# Minibinder mutations against a Microbacteriaceae McjB domain protein

The target was the microcin J25-processing protein McjB C-terminal domain-containing protein from Microbacteriaceae.

Target sequence: MEWKAAQWTAQEAVDAMLSMPYEPSRNFKTIWPSMWCEFASIAIAEALRVRALGDWTFVQAGRPGETSGHAWLEYPSDSGKVEYSIDATLHQFARYDEPYFGPGRTPAAAEFTTTNFKGAWRDWPALSFQPLCYAFADATLRQMGEFN

Starting minibinder: MNLSDLSPEELFTLAALYYELAFSEDSDDEPTARLPGGTTIEARRDDDTVRIEVRSPDRPDAVFEFDAGDMLRR

A model of the two together, with the target as the first chain:
């Protein structure tokens, strides 16, 4: 897996998601990166898979005293150690200024220690909105095909 | 009509309406969005179901239903 190509692909997917025209009265784009963590992680994972940049692990985790969680992507080494992480929405939390695309685990993993799910996103059992996640990822990929 | 038949703009708008209602407790709102091509997307929540209706000038109307709330209440 080529990390530079994966990093560039993840950024391209984010740019595609944010380049979409948006109905102004519904402000979903203006709440970025808040509440986007699952959608963005899944769309990025699909962009990486389509470009043959590996099968990234989807992580959804919580923390004590919170009703909402956080989601990100991990790429394991052959030993099962986390080699890279893609956390495109880390900066939704006030203590972080930027997303994390880099070696090892996202800084969020130290806070969101209650793993709710870890695996291929299509196997995530809390997919009451799975059809929407599929469609969102497909829309992102289509926009990336027009982003040249 | 399937979700995959919607444009990226329609899908992003639909996701926005879903999230507004999925994260709203006891909302009676029926949020509506109008897209530049004349498509109207309307949403409402009935208990744990978000129902979204897509009306377009050049396509048959479509209704989509999604479960709400299990993303944030675990």
């Amino acid at each position: 897996m080529e990390w530079k190509a994966a990093q560039w692909t993840a950024q391209e997917a984010v740019d595609a998601m944010l380049s979409m025209p948006y109905e102004p009265s519904r402000n979903f784009k203006t709440i970025w990166p808040s509440m986007w963590c699952e959608f963005a992680s899944i769309a990025i994972a699909e962009a990486l898979r389509v470009r043959a940049l590996g099968d990234w692990t989807f992580v959804q985790a919580g923390r004590p005293g919170e009703t909402s969680g956080h989601a990100w992507l991990e790429y394991p080494s052959d030993s099962g150690k986390v080699e890279y992480s893609i956390d495109a929405t880390l900066h939704q939390f006030a203590r972080y200024d930027e997303p994390y695309f880099g070696p090892g685990r996202t800084p969020a993993a130290a806070e969101f220690t209650t793993t709710n799910f870890k695996g291929a996103w299509r196997d995530w059992p809390a997919l009451s909105f799975q059809p929407l996640c599929y469609a969102f990822a497909d829309a992102t990929l289509r926009q990336m095909g027009e982003f040249n | 009509m399937n979700l995959s038949d919607l444009s990226p703009e329609e899908l992003f708008t639909l996701a926005a309406l879903y999230y507004e209602l999925a994260f709203s407790e006891d909302s009676d709102d029926e949020p509506t969005a109008r897209l530049p091509g004349g498509t109207t997307i309307e949403a409402r929540r009935d208990d744990d179901t978000v129902r979204i209706e897509v009306r377009s000038p050049d396509r048959p109307d479509a209704v989509f239903e999604f479960d709400a709330g299990d993303m944030l209440r675990r």

Nothing was measured in a laboratory: every structure and outcome here is a computational prediction.

## A16N and R73K

A16N with R73K was disfavored by the calculation. Binder Ala16, in the first helix, had rested against target Tyr22 and Phe28, while Arg73 only grazed target Thr67. The candidate had no reliable pose, perhaps because a larger, polar asparagine fitted poorly against those rings. The starting design remained the parent.

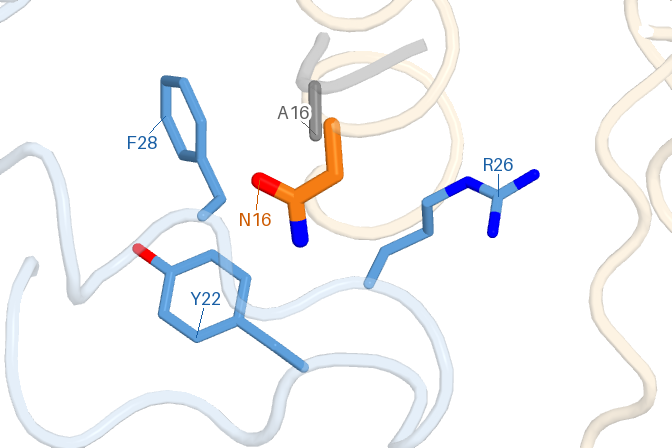
A16N near target Tyr22, Arg26 and Phe28, with the old side chain gray, the new one orange and target residues blue. These views use one predicted model apiece and draw its polar contacts as dashes; the discussion ignores those that don't recur across predictions.

## F12Q and Y19L

F12Q and Y19L were predicted to be highly advantageous, and this candidate became the parent. In the first helix, Phe12 had lain against target Met17, Met20, Tyr22, Trp36 and Phe136; glutamine kept the Phe136 contact and hydrogen-bonded to the Met17 backbone. Binder Leu19 met target Trp36 and Phe39, where tyrosine had met Phe28 and Phe39.

The pose shifted, bringing binder Pro8, Ala15 and Ala16 against target Gln143, Phe136 and Trp36, respectively. Shedding the bulky rings may have let the helix seat better, though neither mutation could be credited alone.

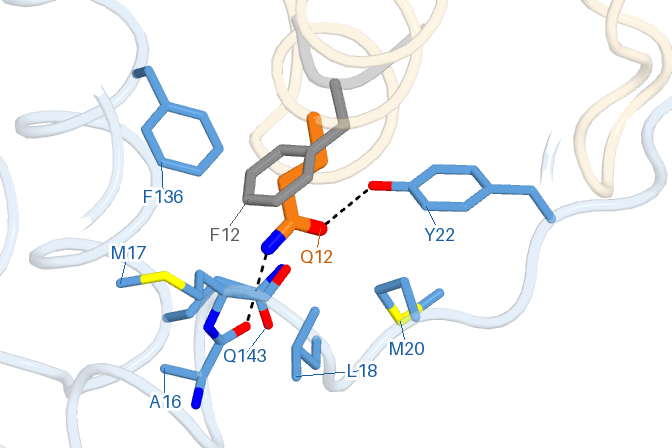
F12Q with target Met17, Met20, Tyr22 and Phe136.

## L6V, L11Y, L17F and L72V

Combining L6V, L11Y, L17F and L72V was strongly disfavored, and no dependable pose emerged. In the parent, Leu6 made a backbone hydrogen bond to target Arg142, Leu17 touched target Phe28, and Leu72 was peripheral. Binder Leu11 sat against target Ala135 and Ala139, a close helix-to-helix fit that tyrosine might have crowded.

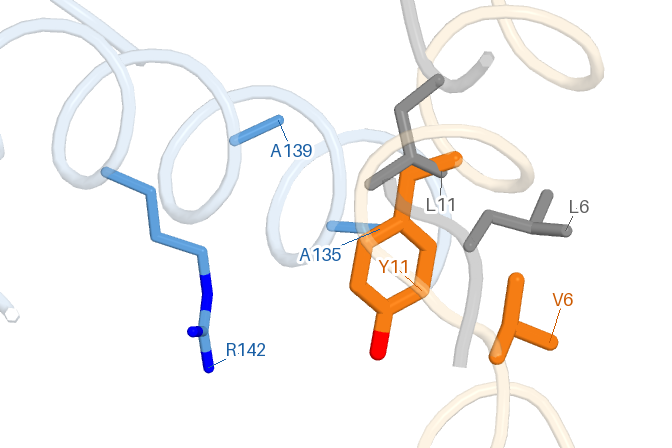
L11Y and L6V beside target Ala135, Ala139 and Arg142.

## Q12A and F23Y

For Q12A with F23Y, the prediction was severe damage. Binder Ala12 touched target Met20 and Tyr22, giving up glutamine's hydrogen bond to Met17 and its contact with Phe136. Binder Tyr23 kept the loop's contact with target Met35, but Pro8 left target Arg142 and Gln143. Anchoring of the helix may have suffered in this setting, although neither mutation was isolated.

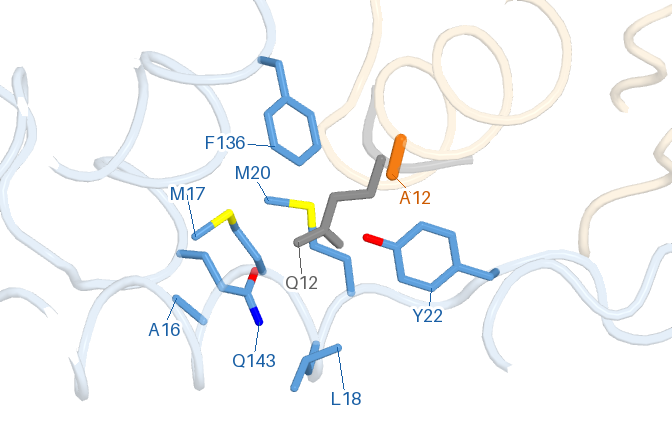
Q12A among target Met17, Met20, Tyr22 and Phe136.

## P8G, Q12E, T32I and R34Q

P8G, Q12E, T32I and R34Q together were heavily disfavored, leaving the binder without a credible placement. Its Pro8 had packed against target Ala139, Arg142 and Gln143, which glycine has no side chain to do. Glutamate at binder position 12 could not ordinarily donate glutamine's hydrogen bond. Binder Thr32 and Arg34, in the first strand, had paired with the backbone of target Ser25 and Glu23, so several regions were disturbed at once.

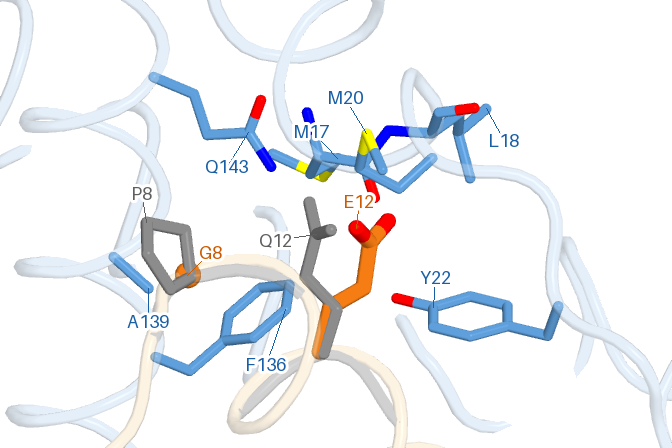
Q12E and P8G, laid onto the parent's pose, near target Met17, Phe136, Ala139 and Gln143.

## E30V and R34N

E30V plus R34N was predicted to be very damaging. Binder loop position 30 had little contact before or after. Asn34, however, only brushed target Tyr22 and Glu23, losing the backbone pairing, and the hydrogen bonds from binder Thr32 and Gln12 to the target backbone also went. Asparagine's low preference for strands may have loosened this edge.

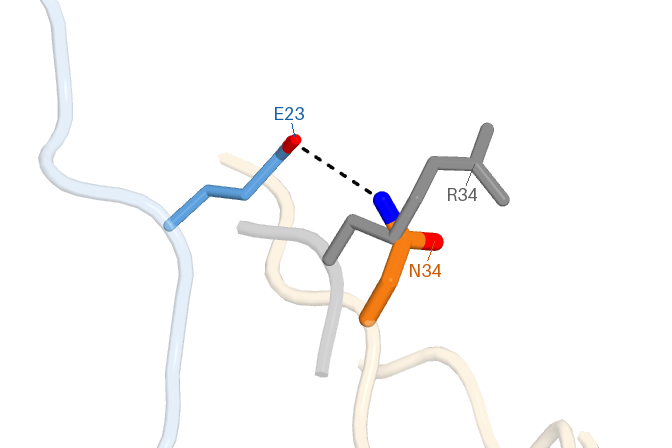
R34N beside target Glu23.

## E9N, A15L, Y18E and T32V

The set E9N, A15L, Y18E and T32V was sharply disfavored. Binder Leu15 added target Phe28 and Leu132 to alanine's partners, and Asn9 reached the target Glu23 backbone. But binder Glu18 kept only target Leu132, losing Phe39 and Phe129, and Val32 lost the bonds to target Ser25. The pose shifted, with binder Leu6 and Pro8 leaving target Arg142. Extra bulk at position 15 or a charge against the hydrophobic patch could have been responsible.

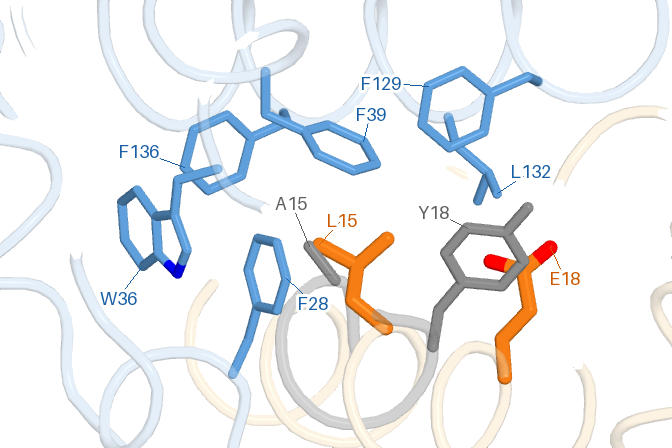
A15L and Y18E with target Phe39, Phe129, Leu132 and Phe136.

## L11Y, A16T, R34K and M71K

With L11Y, A16T, R34K and M71K, the predicted damage was large and the pose uncertain. Binder Arg34 had paired with the target through its backbone, and Met71 had no stable contact. Crowding seemed the likelier problem: tyrosine again faced target Ala135 and Ala139, and branched threonine replaced an alanine set against target Phe28 and Trp36.

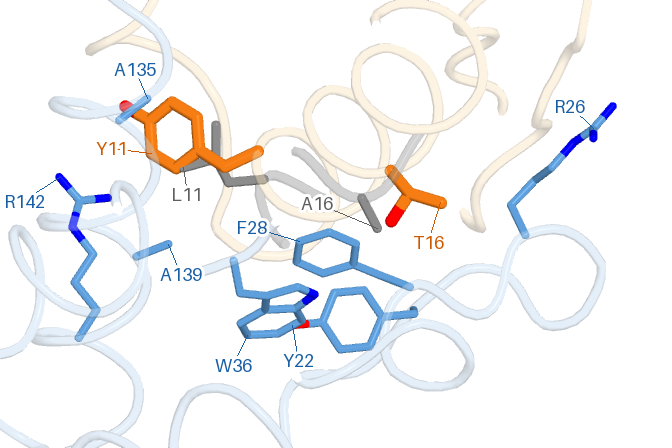
A16T and L11Y near target Phe28, Trp36, Ala135 and Ala139.

## L19S and P31E

L19S and P31E were strongly disfavored, with no trustworthy complex. Binder Pro31 had scarcely reached target Arg26, whereas Leu19 covered target Trp36 and Phe39. Small, polar serine probably left those rings poorly covered, though losing the loop proline may also have mattered.

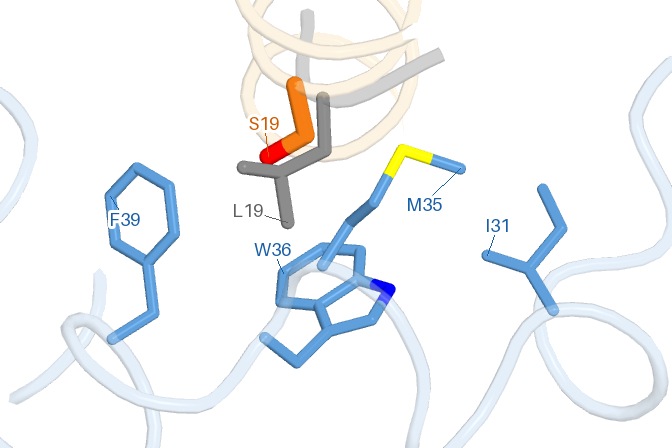
L19S facing target Ile31, Met35, Trp36 and Phe39.

## E9V, T13K, E30I and A33M

E9V, T13K, E30I and A33M were predicted to do serious damage. Binder Val9 gained target Met20, but Lys13 lost threonine's packing against target Tyr22, and positions 30 and 33 stayed marginal. Binder Pro8, Leu14 and Leu17 lost target Gln143, Leu132 and Phe28, respectively, suggesting a looser fit along the helix.

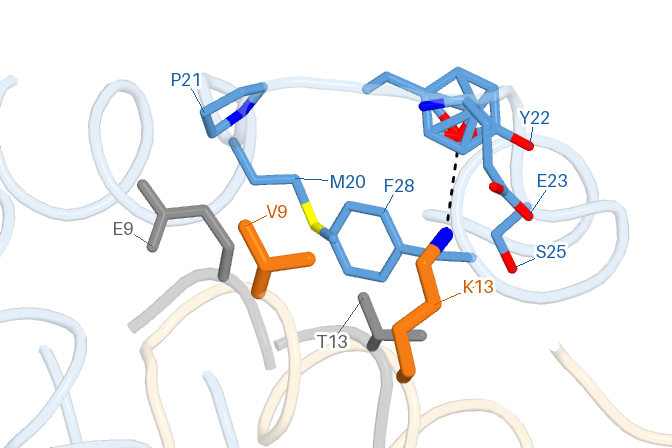
T13K and E9V near target Met20, Pro21 and Tyr22.

## Q12R and R34F

The pair Q12R and R34F was disfavored. Binder Arg12 kept the hydrogen bond to target Met17 and added packing on Met17 and Met20, while Phe34 preserved the backbone pairing and touched target Ser25. Yet binder Pro8, Leu14 and Ala16 lost contacts. The long arginine may have improved its own fit at the expense of the rest of the helix.

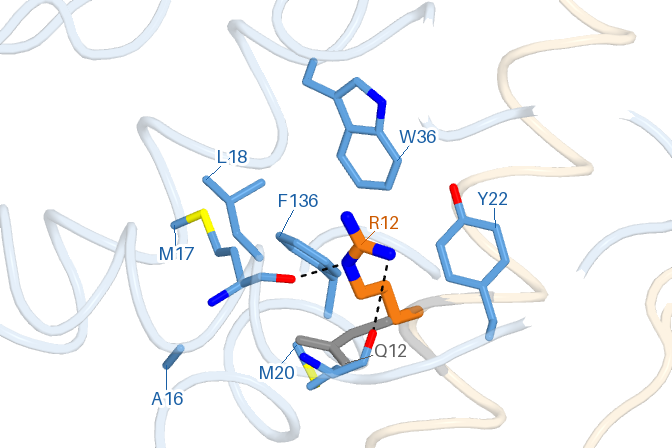
Q12R among target Met17, Met20 and Phe136.

## P8G and F66L

P8G alongside F66L was heavily disfavored and yielded no reliable pose. Glycine removed the ring that met target Ala139, Arg142 and Gln143, and probably made the start of the helix more flexible. Binder Phe66, in the fourth strand, had lain against target Leu132, so shrinking it might also have contributed.

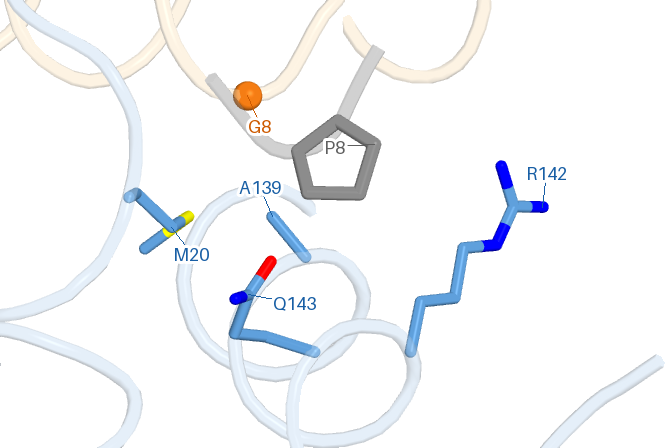
P8G near target Met20, Ala139, Arg142 and Gln143.

## E20F, E30P, A33E and L72V

E20F, E30P, A33E and L72V were predicted to be damaging. Binder Phe20 packed on target Asn27, Glu33 formed a salt bridge with target Arg26, and Val72 met target Thr67; Pro30 made no lasting contact. The pose shifted, however, separating binder Pro8, Thr13 and Ala15 from target Gln143, Tyr22 and Phe136. Gains at the rim apparently did not make up for this.

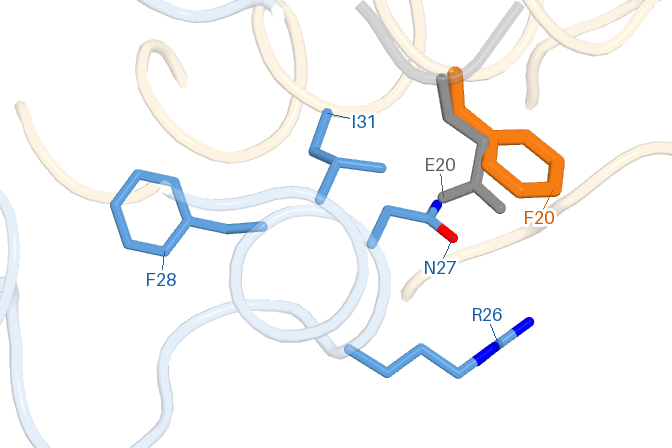
E20F beside target Arg26, Asn27, Phe28 and Ile31.

## L11V and M71S

L11V with M71S was favored by the calculation and became the parent. Binder Val11 kept target Ala135 and Ala139 with a shorter side chain, which may have suited that close fit. Position 71, in the binder's second helix, still had no stable contact, but neighboring Leu72 now reached target Phe129. Either mutation could have produced the gain.

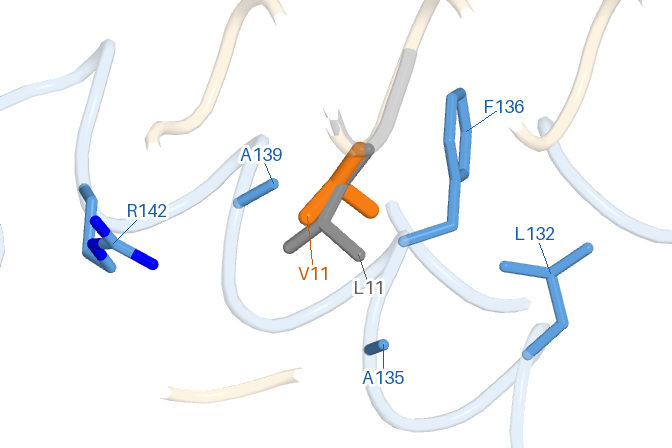
L11V against target Ala135 and Ala139, with Leu132, Phe136 and Arg142 nearby.

## S4T, S7P, Q12A and T32V

Together, S4T, S7P, Q12A and T32V were predicted to be advantageous, and all were carried into the new parent. Where Ser4 had only skimmed target Arg142, Thr4 packed against target Tyr134, Ala135 and Asp138. Binder Leu3 moved from target Pro131 to Leu132. Pro7 made little contact but may have stiffened the loop.

Binder Ala12 kept target Met20 but lost Phe136, and Val32 gave up the pairing with target Ser25. Both mutations had appeared in strongly disfavored candidates, so their effects probably depended on context. Notably, this candidate's parent had already lost the hydrogen bond from Gln12 to target Met17.

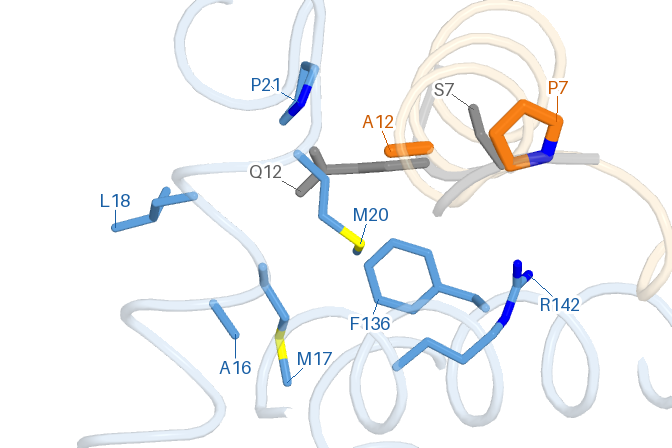
Q12A and S7P near target Met20, Phe136 and Arg142.

## P8V and F23Y

P8V and F23Y were predicted to be tolerated, with no clear gain, so the parent stayed. Binder Val8 matched proline's contacts with target Met20, Ala139 and Arg142, and Tyr23 still met target Met35. Similar nonpolar surfaces seemed to serve equally well.

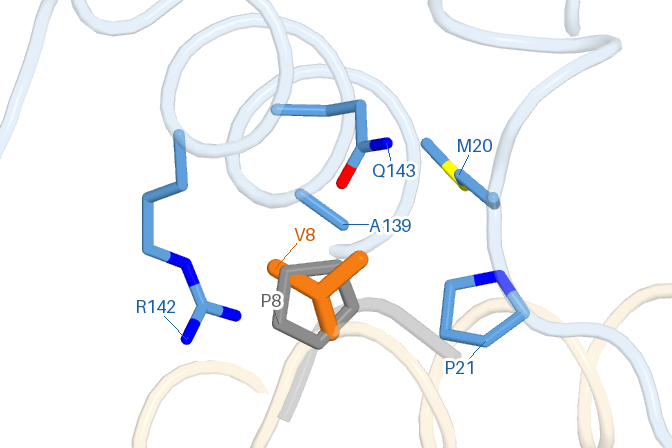
P8V with target Met20, Ala139 and Arg142.

## L14Q, Y18K, L35M and D67N

L14Q, Y18K, L35M and D67N were strongly disfavored, and the pose became unreliable. Binder Leu14 and Tyr18 had covered target Leu132, with Tyr18 also on Phe129, so polar replacements probably suited that patch badly. Binder Asp67 had hydrogen-bonded to target Ser128, while Leu35 was marginal.

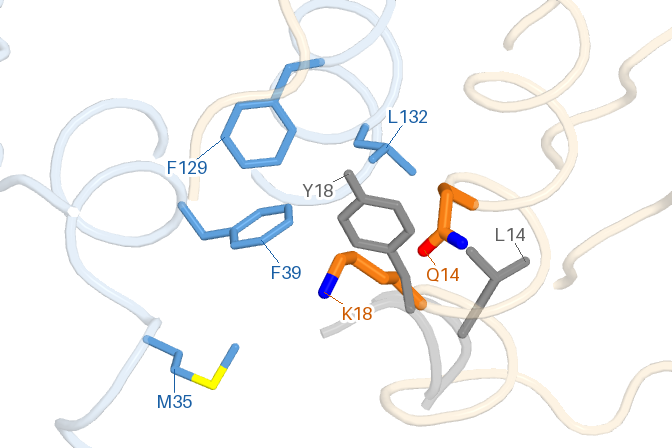
Y18K and L14Q near target Phe39, Phe129 and Leu132.

## P8V and L72F

P8V with L72F was essentially neutral in the calculation, and the parent was retained. Binder Val8 again reproduced proline's contacts. Phe72 kept target Phe129 but lost Ala126, so the larger ring offered no evident advantage.

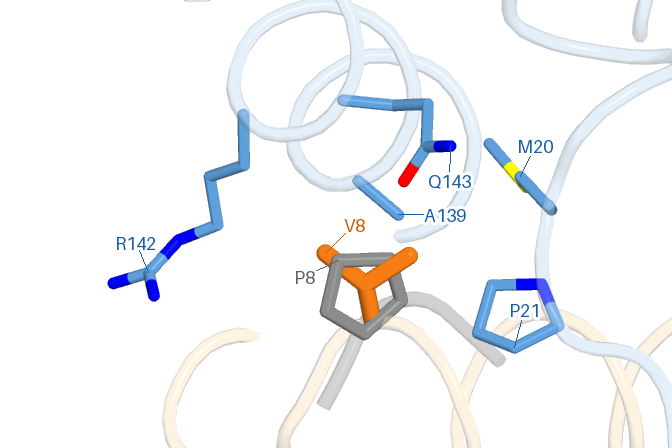
P8V beside target Met20, Ala139 and Arg142.

## E9V and E20V

E9V and E20V were predicted to be tolerated but did not displace the parent. Binder Val9 kept target Tyr22 and lost Pro21, while Val20 traded the salt bridge with target Arg26 for packing on Asn27. That bridge therefore appeared dispensable.

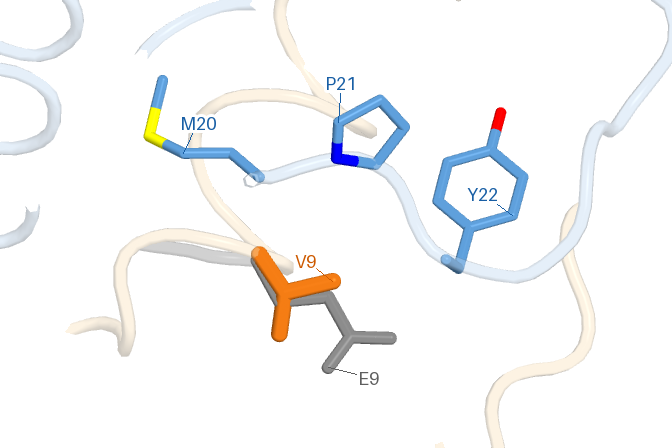
E9V near target Met20, Pro21 and Tyr22.

## The final design and the target's preferences

The best design carried S4T, S7P, L11V, F12A, Y19L, T32V and M71S. It was strongly favored over the start, with a confidently predicted interface.

Final sequence: MNLTDLPPEEVATLAALYLELAFSEDSDDEPVARLPGGTTIEARRDDDTVRIEVRSPDRPDAVFEFDAGDSLRR

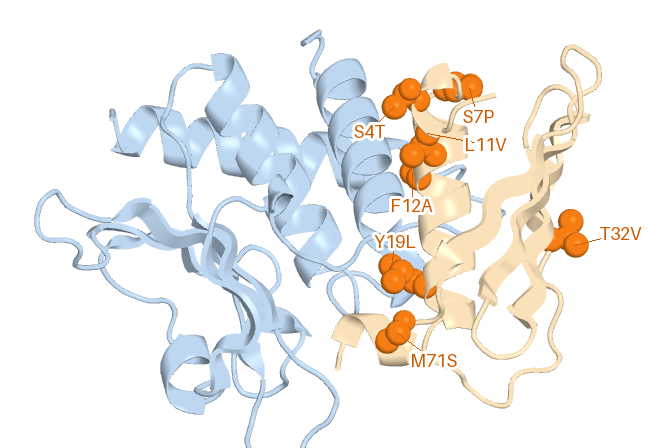
The final complex, with the target pale blue, the binder pale orange and side chains that differ from the start as orange spheres.

The predictions favored a closely seated first helix with compact side chains. On the binder, that meant proline or valine at position 8 against target Met20, Ala139 and Arg142, valine at 11 against target Ala135 and Ala139, and alanines at 15 and 16 against target Trp36. Position 12 depended on context, with glutamine and alanine each appearing in favored candidates.

Larger hydrophobic residues were favored where the binder covered exposed nonpolar surface: its Leu19 on target Met35, Trp36 and Phe39, and its Leu14, Tyr18, Phe66 and Leu72 around target Phe129 and Leu132. Binder Thr4, Leu6 and Asp67 held the edges at target Tyr134, Arg142 and Ser128, while positions 9, 20, 23 and 72 accepted some variation.

The calculation argued against glycine at binder position 8, tyrosine at 11, enlarging 15 or 16, and small polar or charged replacements at 14, 18 and 19. Because mutations were always tested in groups, these preferences remained inferences.